# Side-chain replacements in a minibinder against a DUF501 protein

The target is a DUF501 domain-containing protein from Acidithrix.

Target sequence: MNIDLWEGPSEVDYNHVERLLGRPPQGRFVVVARRISTGIPSVIACWPIIEERLPMPTLFWLCDPPISLAVSRLESGGIIKEIRESLDLDLVEYGHRTYSSIRDGLIPDDYLGPRPSGGVGGTRSGFKCLHAHVGWHIVSKVDAPTLYVLEHHPQSLDLSDVRVLGMPAGLGCVSDLHVDALS

Starting minibinder sequence: MIAEFENEDYRYTVNAIRIGPNVVHAAAFKFPKDKDDKRISGAEFEVEVDPDDDPEEIRLKIIDKL

Folding the sequences together gives this model.
């Protein structure tokens, strides 16, 4: 199973991620982005099946405290409604399909258990959670809701202190197209 | 970022992510220069690539499909 090609996190990274999440991580994960100034994990990629039986819909999970706080402030300030009113929803739906295609492609065709559903943050349609979109955008650079924020609220969200790392097996050669985009 | 360009009324960005060994997903986003117009629009598409294509070869294939 492709999960065996994902080297687990180091003990240091595991402990950081556990503290940042506030609970033990449930499944295999790999750190895919770090805060440049501290080296602490910013985004993790989560294997889409926990213990060979439980689906994990969230492929990329934001765990960077300054960015998470900034996103929470934006959400409290009404950014979700603003984006829903301003953004072409077809771009959001396209994003959900792209996200789920990548996540679901990690799962072997012969897996018989429950499969994850939905797109970004497990959402089937529409836009509900900026945190999940920002985590996806840090890796992908194609998330329309996050691009809206960066264009129209540039002083409210700072992604410049984050470096994307090499992706684990099965996530393709994402780093070849996006490494320089973080600088 | 794959490309960034502009005309009199709009600024465009193009980004991409590989979604399979032979497939890249590209997204071109269009931002009005009019500060009163916050609407973001664009086009998203897939580009067939070779697994051995380097980043510049992929960029050119994306640009050709714009």
């Amino acid at each position: 199973m492709n999960i065996d090609l994902w080297e687990g996190p180091s003990e240091v990274d595991y402990n950081h991620v556990e503290r940042l999440l506030g609970r033990p991580p449930q499944g295999r994960f790999v750190v895919v982005a770090r805060r440049i100034s501290t080296g602490i994990p910013s985004v993790i990629a989560c294997w889409p099946i926990i213990e060979e039986r439980l689906p994990m819909p969230t492929l990329f999970w934001l765990c960077d405290p300054p960015i998470s706080l900034a996103v929470s402030r934006l959400e409290s300030g009404g950014i979700i409604k603003e984006i829903r009113e301003s953004l072409d929803l077809d771009l959001v739906e396209y994003g959900h399909r792209t996200y789920s295609s990548i996540r679901d492609g990690l799962i072997p065709d012969d897996y018989l258990g429950p499969r994850p559903s939905g797109g970004v943050g497990g959402t089937r349609s529409g836009f509900k959670c900026l945190h999940a979109h920002v985590g996806w955008h840090i890796v992908s650079k194609v998330d329309a809701p996050t691009l809206y924020v960066l264009e129209h609220h540039p002083q409210s969200l700072d992604l410049s202190d984050v470096r994307v790392l090499g992706m684990p097996a099965g996530l393709g050669c994402v780093s070849d197209l996006h490494v320089d985009a973080l600088s | 970022m794959i490309a960034e360009f502009e005309n009199e009324d709009y600024r465009y960005t193009v980004n991409a992510i590989r979604i399979g060994p032979n497939v890249v997903h590209a997204a071109a986003f269009k931002f009005p220069k009019d500060k009163d117009d916050k609407r973001i629009s664009g086009a998203e598409f897939e580009v067939e690539v070779d697994p051995d294509d380097d980043p510049e070869e992929i960029r050119l294939k994306i640009i050709d499909k714009l």

All structures and binding effects here are computed, not observed in an experiment.

(1) The first mutant, S41T, alters a serine in binder strand 4 that only grazes target L91. Following S41T, predicted binding is essentially unaltered, and the starting design remains the parent sequence. The threonine brushes target D88 and L91, probably too lightly for its extra methyl group to matter.

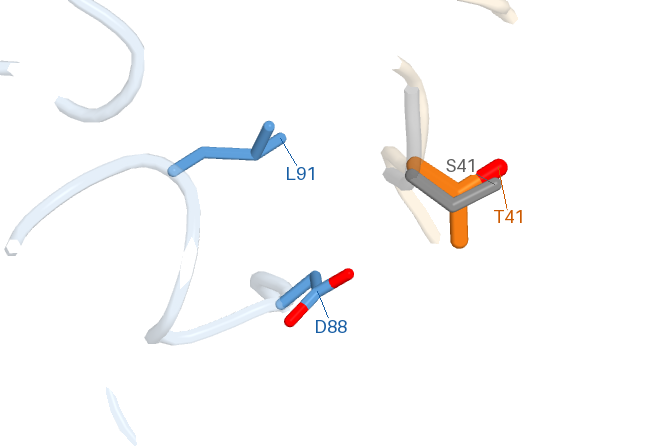
S41T beside target D88 and L91, with the old side chain in gray, the new one in orange and target residues in blue. Each close-up shows one of several predicted models, with close polar atoms joined by dashes; the discussion ignores those that don't recur across predictions.

(2) In F29D/P55V, the original strand 3 phenylalanine lies against target L91, V142, A144 and L147, and the helix 1 proline against target D176. The pair is predicted to be highly detrimental to binding relative to the parent sequence, and is dropped. No reliable binding pose emerges. Burying a charged aspartate among nonpolar side chains is a plausible cause, although P55V may contribute.

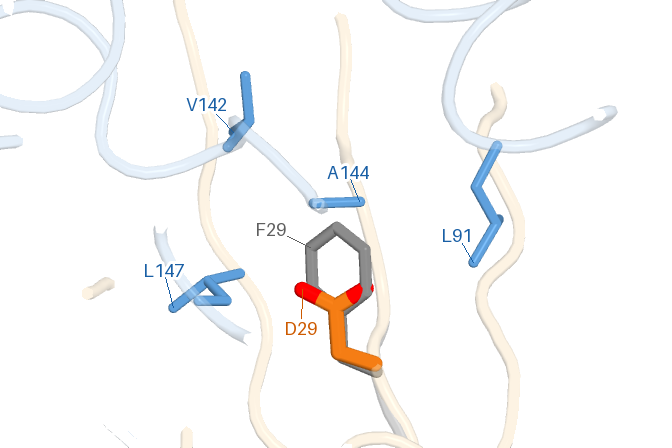
F29D laid onto the parent's pose, with target L91, V142, A144 and L147.

(3) Next comes N15D/K38S. Binder N15, in strand 2, hydrogen-bonds to the backbone of target K141. Binder K38, in a loop, forms a salt bridge with target E82, rests on Y148 and H152, and makes a backbone hydrogen bond to H152. As I read the prediction, this is a large loss for binding, so the parent sequence stays. The mutant cannot be placed with confidence, perhaps because serine forfeits the salt bridge and aspartate lacks asparagine's hydrogen-bond donor.

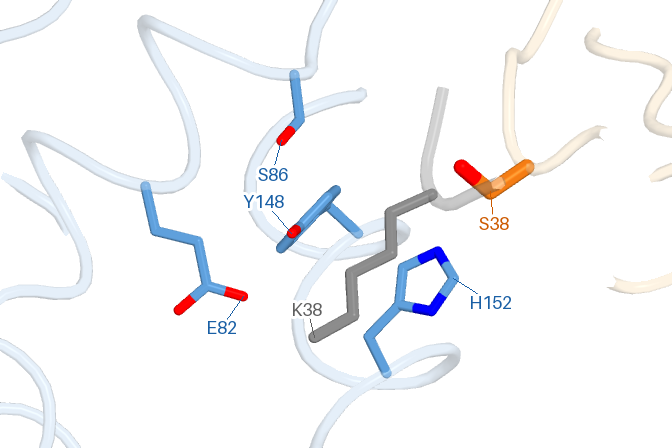
K38S laid onto the parent's pose, with target E82, S86, Y148 and H152.

(4) H25A/A27I changes strand 3, where the histidine contacts target Y94 and T98 and the alanine contacts target V142. For this mutant, computed association is favored over the parent sequence, and both replacements are carried forward. Binder A25 still touches Y94, while I27 spans target L91, Y94 and V142. The backbones of binder A26 and F45 also gain hydrogen bonds to Y94. Trimming one side chain and enlarging its neighbor may seat this tyrosine better, but neither replacement can be credited alone.

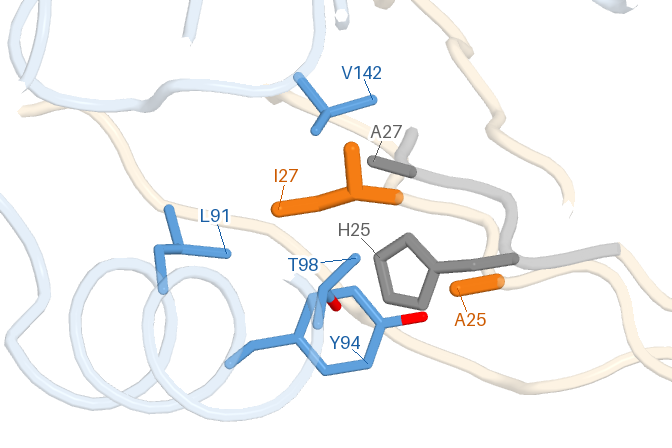
H25A/A27I with target L91, Y94, T98 and V142.

(5) I40V/G42Y involves a loop isoleucine that nestles against target L87 and Y148 and pairs its backbone with those of S86 and D88. The glycine, in strand 4, skims target D88 and L91. This mutant is expected to bind far less avidly than the parent sequence and is discarded. It yields no dependable pose. There may be no room for a tyrosine here, and valine may also weaken the loop's packing.

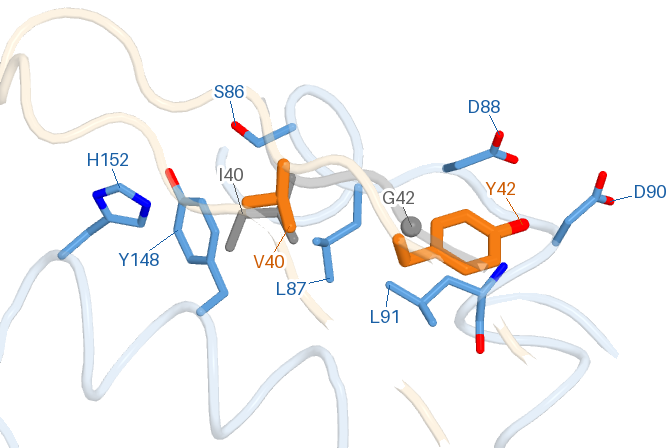
I40V/G42Y with target S86, L87, D88, L91 and Y148.

(6) Before F29Y/E44P, the phenylalanine sits on target L91, A144 and L147, and the strand 4 glutamate on target Y94. Against the target, this form is predicted to perform better than the parent sequence, and takes its place. Binder Y29 keeps the ring contacts and adds hydrogen bonds to the backbones of target V142 and A144. Binder P44 stays on Y94, while I27 loses target L91 and V142. The new hydroxyl is an appealing explanation, though the proline's share is unknown.

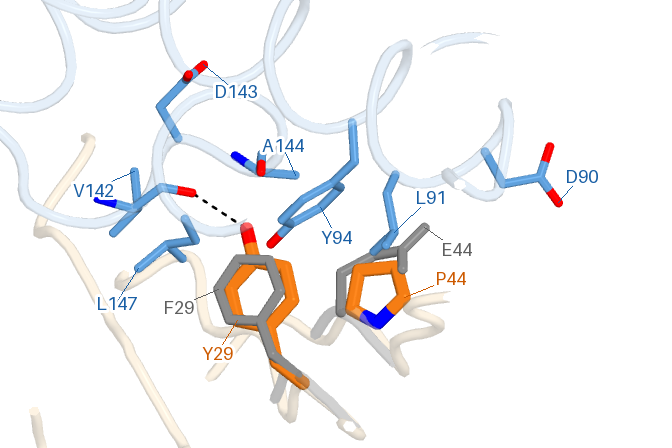
F29Y/E44P with target L91, Y94, V142, A144 and L147.

(7) R18I replaces a strand 2 arginine in faint contact with target I102 and L177. Following R18I, modelled binding is about the same, and the parent sequence is retained. The isoleucine settles against L177, but this added nonpolar contact apparently brings no net benefit.

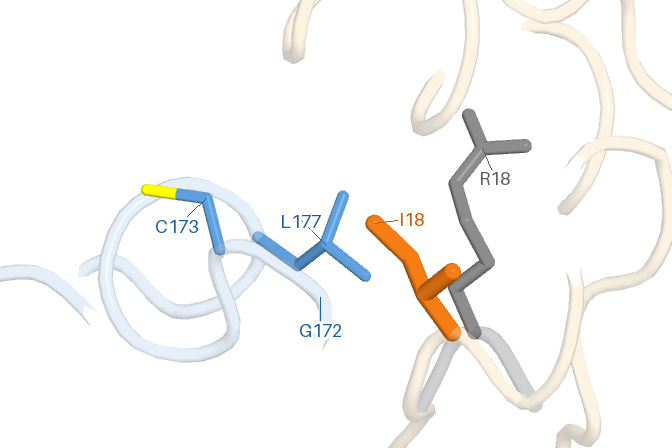
R18I with target G172, C173 and L177.

(8) In I17T/R59A, the original strand 2 isoleucine is surrounded by target I102, W136, S140, V142 and V174, whereas the helix 1 arginine has no lasting target contact. The pair is expected to be very harmful to binding relative to the parent sequence, and is not kept. No trustworthy pose results. Threonine's hydroxyl may suit this largely hydrophobic patch poorly, although removing the arginine could also affect the binder's own fold.

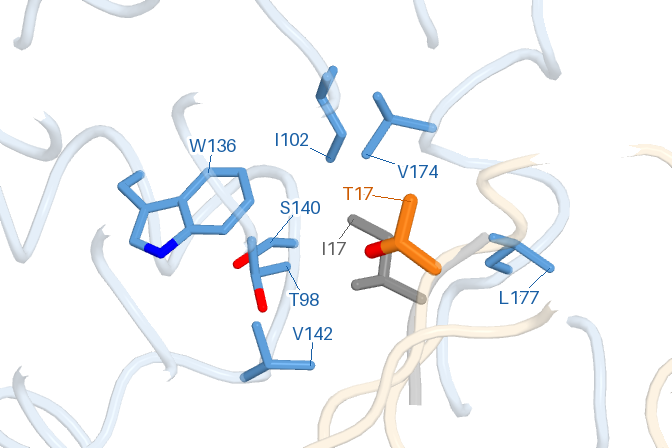
I17T laid onto the parent's pose, with target I102, W136, S140, V142 and V174.

(9) I17V alters the same isoleucine, with its contacts to target I102, W136, S140, V142 and V174. The way I see it, I17V is a predicted gain for binding, and it joins the parent sequence. Valine keeps S140 and V142, gives up the others and picks up target L177. The contacts alone do not explain the gain; possibly a smaller side chain that is still nonpolar fits more comfortably.

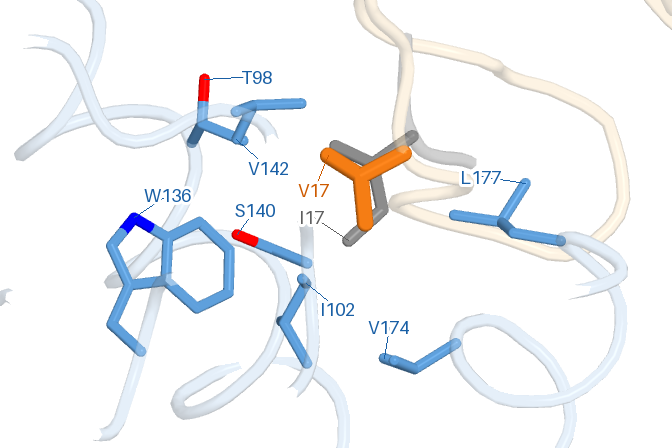
I17V with target I102, W136, S140, V142, V174 and L177.

(10) A16G/P55N exchanges a strand 2 alanine that lightly touches target S140 and V142, and the proline now resting on target H178. For this mutant, predicted association is disfavored relative to the parent sequence, which stands. The backbone of binder G16 hydrogen-bonds to H178, binder N55 contacts target D176 and bonds to its backbone, and binder I27 regains target L91. Greater backbone flexibility, from adding glycine or removing proline, may outweigh these contacts.

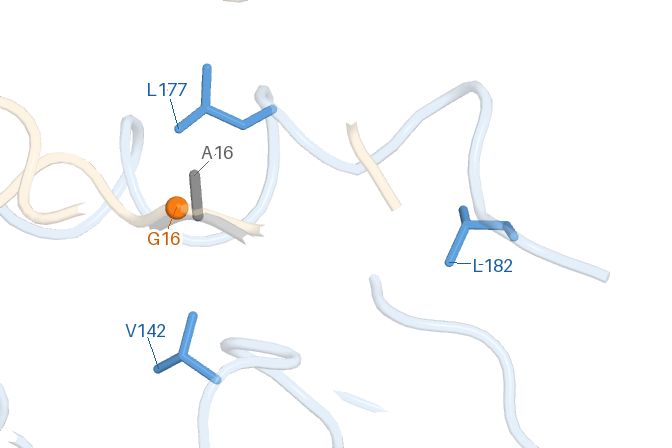
A16G with target V142, L177 and L182.

(11) Y29M replaces the tyrosine that covers target L91, A144 and L147 and bonds to the V142 and A144 backbones. The mutant is predicted to bind less avidly than the parent sequence and is set aside. Methionine preserves the packing but not the hydrogen bonds, which suggests that the hydroxyl matters. Other contacts rearrange too: binder N15 loses its bond to target K141, and binder K38 its salt bridge with target E82.

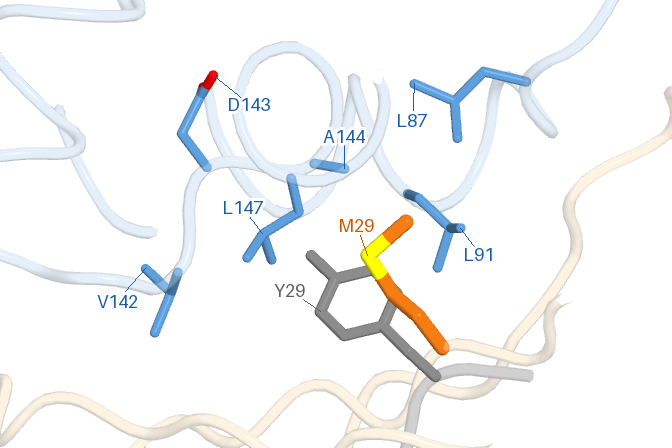
Y29M with target L91, V142, A144 and L147.

(12) N15Y/A16G changes neighbors in strand 2. The asparagine bonds to the backbone of target K141 and leans on V142, and the alanine grazes target S140 and V142. This form is expected to perform worse against the target than the parent sequence, and is rejected. Binder Y15 contacts target K141, V142 and L147, and the G16 backbone bonds to target H178. Losing the K141 hydrogen bond, along with binder V17's contact with S140, may cost more than these provide.

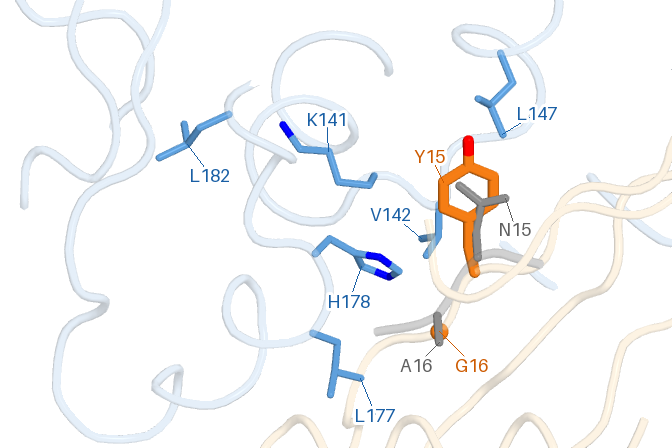
N15Y/A16G with target K141, V142, L147 and H178.

(13) N15Y/P55N again replaces the asparagine bonded to target K141, this time with the proline on target H178. Following these replacements, predicted binding is reduced, and the parent sequence is unchanged. The binder shifts, bringing its Y15 against target K141, L147 and H178, while its N55 touches target L177 and bonds to the D176 backbone. New backbone hydrogen bonds to H178 seem not to compensate for those lost to K141 and from binder Y29 to target A144.

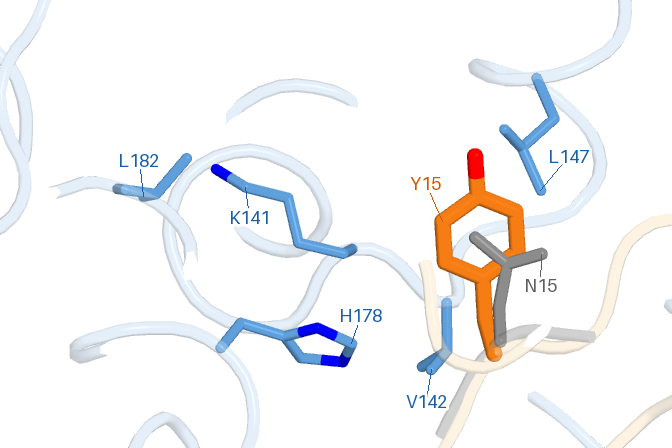
N15Y with target K141, V142, L147 and H178.

(14) G20A/P55N alters a strand 2 glycine that just reaches target C173, plus the proline on target H178. Computed association is on par with the parent sequence, so neither replacement is adopted. In a shifted pose, binder A20 brushes target L171, N55 meets target L177, F5 meets target L182, and R18 pairs backbones with target G172. P55N thus appears tolerable in this setting, though the new contacts could mask a cost.

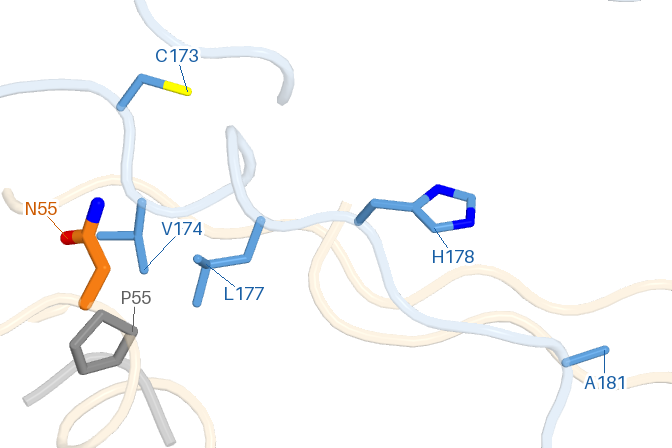
P55N with target C173, V174, L177, H178 and A181.

(15) A25L/Y29W enlarges an alanine now in slight contact with target Y94 and T98, and the tyrosine that lies on target L91, A144 and L147 and bonds to the nearby backbone. The mutant is predicted to bind less avidly than the parent sequence and is left behind. Leucine engages Y94 and T98, but tryptophan keeps only A144 and L147, without the hydrogen bonds. Binder N15 and I40 also lose their bonds to target K141 and S86, respectively. Added bulk at either position may disturb the fit.

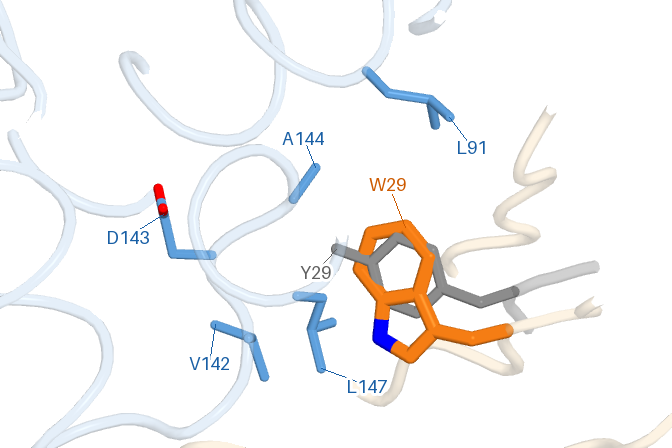
Y29W with target L91, V142, A144 and L147.

(16) In I19M/A26K, the original strand 2 isoleucine rests on target S101 and I102, and the strand 3 alanine's backbone hydrogen-bonds to target Y94. This form is predicted to perform far worse than the parent sequence and is dropped. Methionine contacts target T98 and I102, while lysine makes no persistent target contact. The lost Y94 bond may be part of the cause, but the replacements' effects cannot be separated.

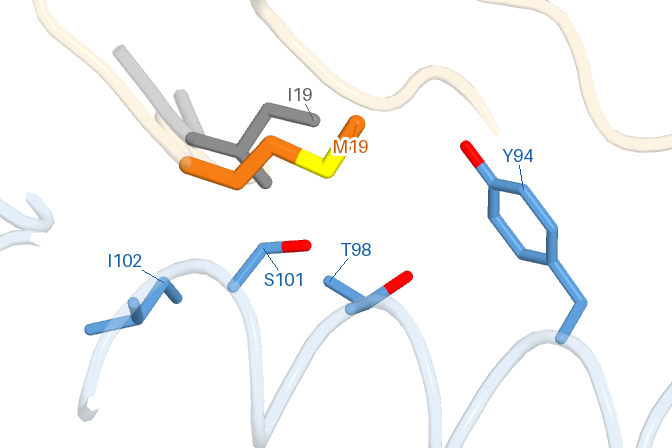
I19M with target Y94, T98, S101 and I102.

(17) N15Y alone replaces the asparagine that touches target V142 and bonds to the K141 backbone. It is predicted to be detrimental to binding relative to the parent sequence, and is not retained. Tyrosine lies against target K141, V142 and L147, and binder I40 gains a backbone bond with target D88, but the K141 hydrogen bond is gone. With the replacement isolated, that bond appears to be worth more than the extra packing.

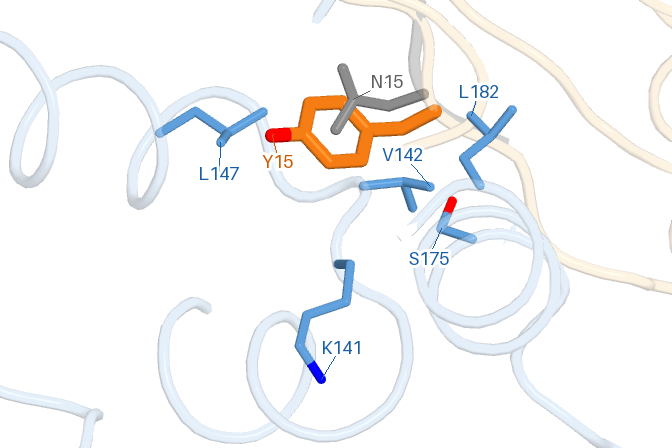
N15Y with target K141, V142, L147, S175 and L182.

The best design overall is mutant 9, which carries I17V/H25A/A27I/F29Y/E44P and is predicted to bind far better than the starting design.

Final sequence: MIAEFENEDYRYTVNAVRIGPNVVAAIAYKFPKDKDDKRISGAPFEVEVDPDDDPEEIRLKIIDKL

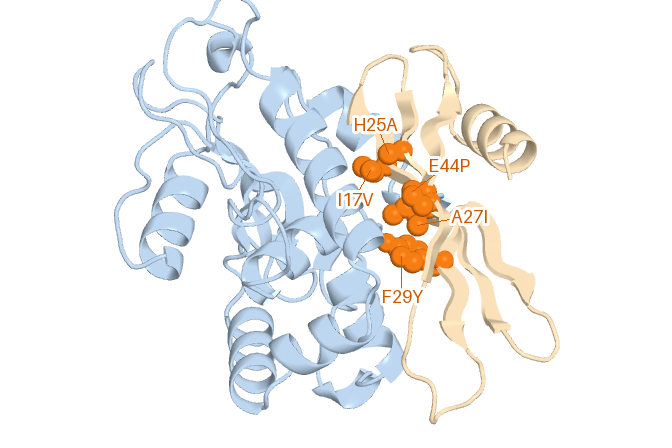
The final complex, with the target in pale blue, the binder in pale orange and side chains that differ from the start as orange spheres.

For this target, the predictions favor a binder sheet that combines nonpolar packing with hydrogen bonds to the target's backbone. Binder position 29 does best with tyrosine, whose ring covers target L91, A144 and L147 while it bonds to the V142 and A144 backbones. Position 15 favors asparagine, bonded to target K141, and position 17 the compact, nonpolar valine. Around target Y94, the favored arrangement is a small A25, a larger hydrophobic I27 and P44, each introduced only as part of a pair, with backbone hydrogen bonds from binder A26 and F45.

The predictions also favor keeping binder K38 for its salt bridge to target E82, isoleucines at 19 and 40 for packing, and glycine at 42, although this evidence too comes from paired replacements. They disfavor methionine at 29 and tyrosine at 15. Less certainly, they argue against aspartate at 15 or 29, tryptophan at 29, glycine at 16, threonine at 17, lysine at 26 and a bulky ring at 42.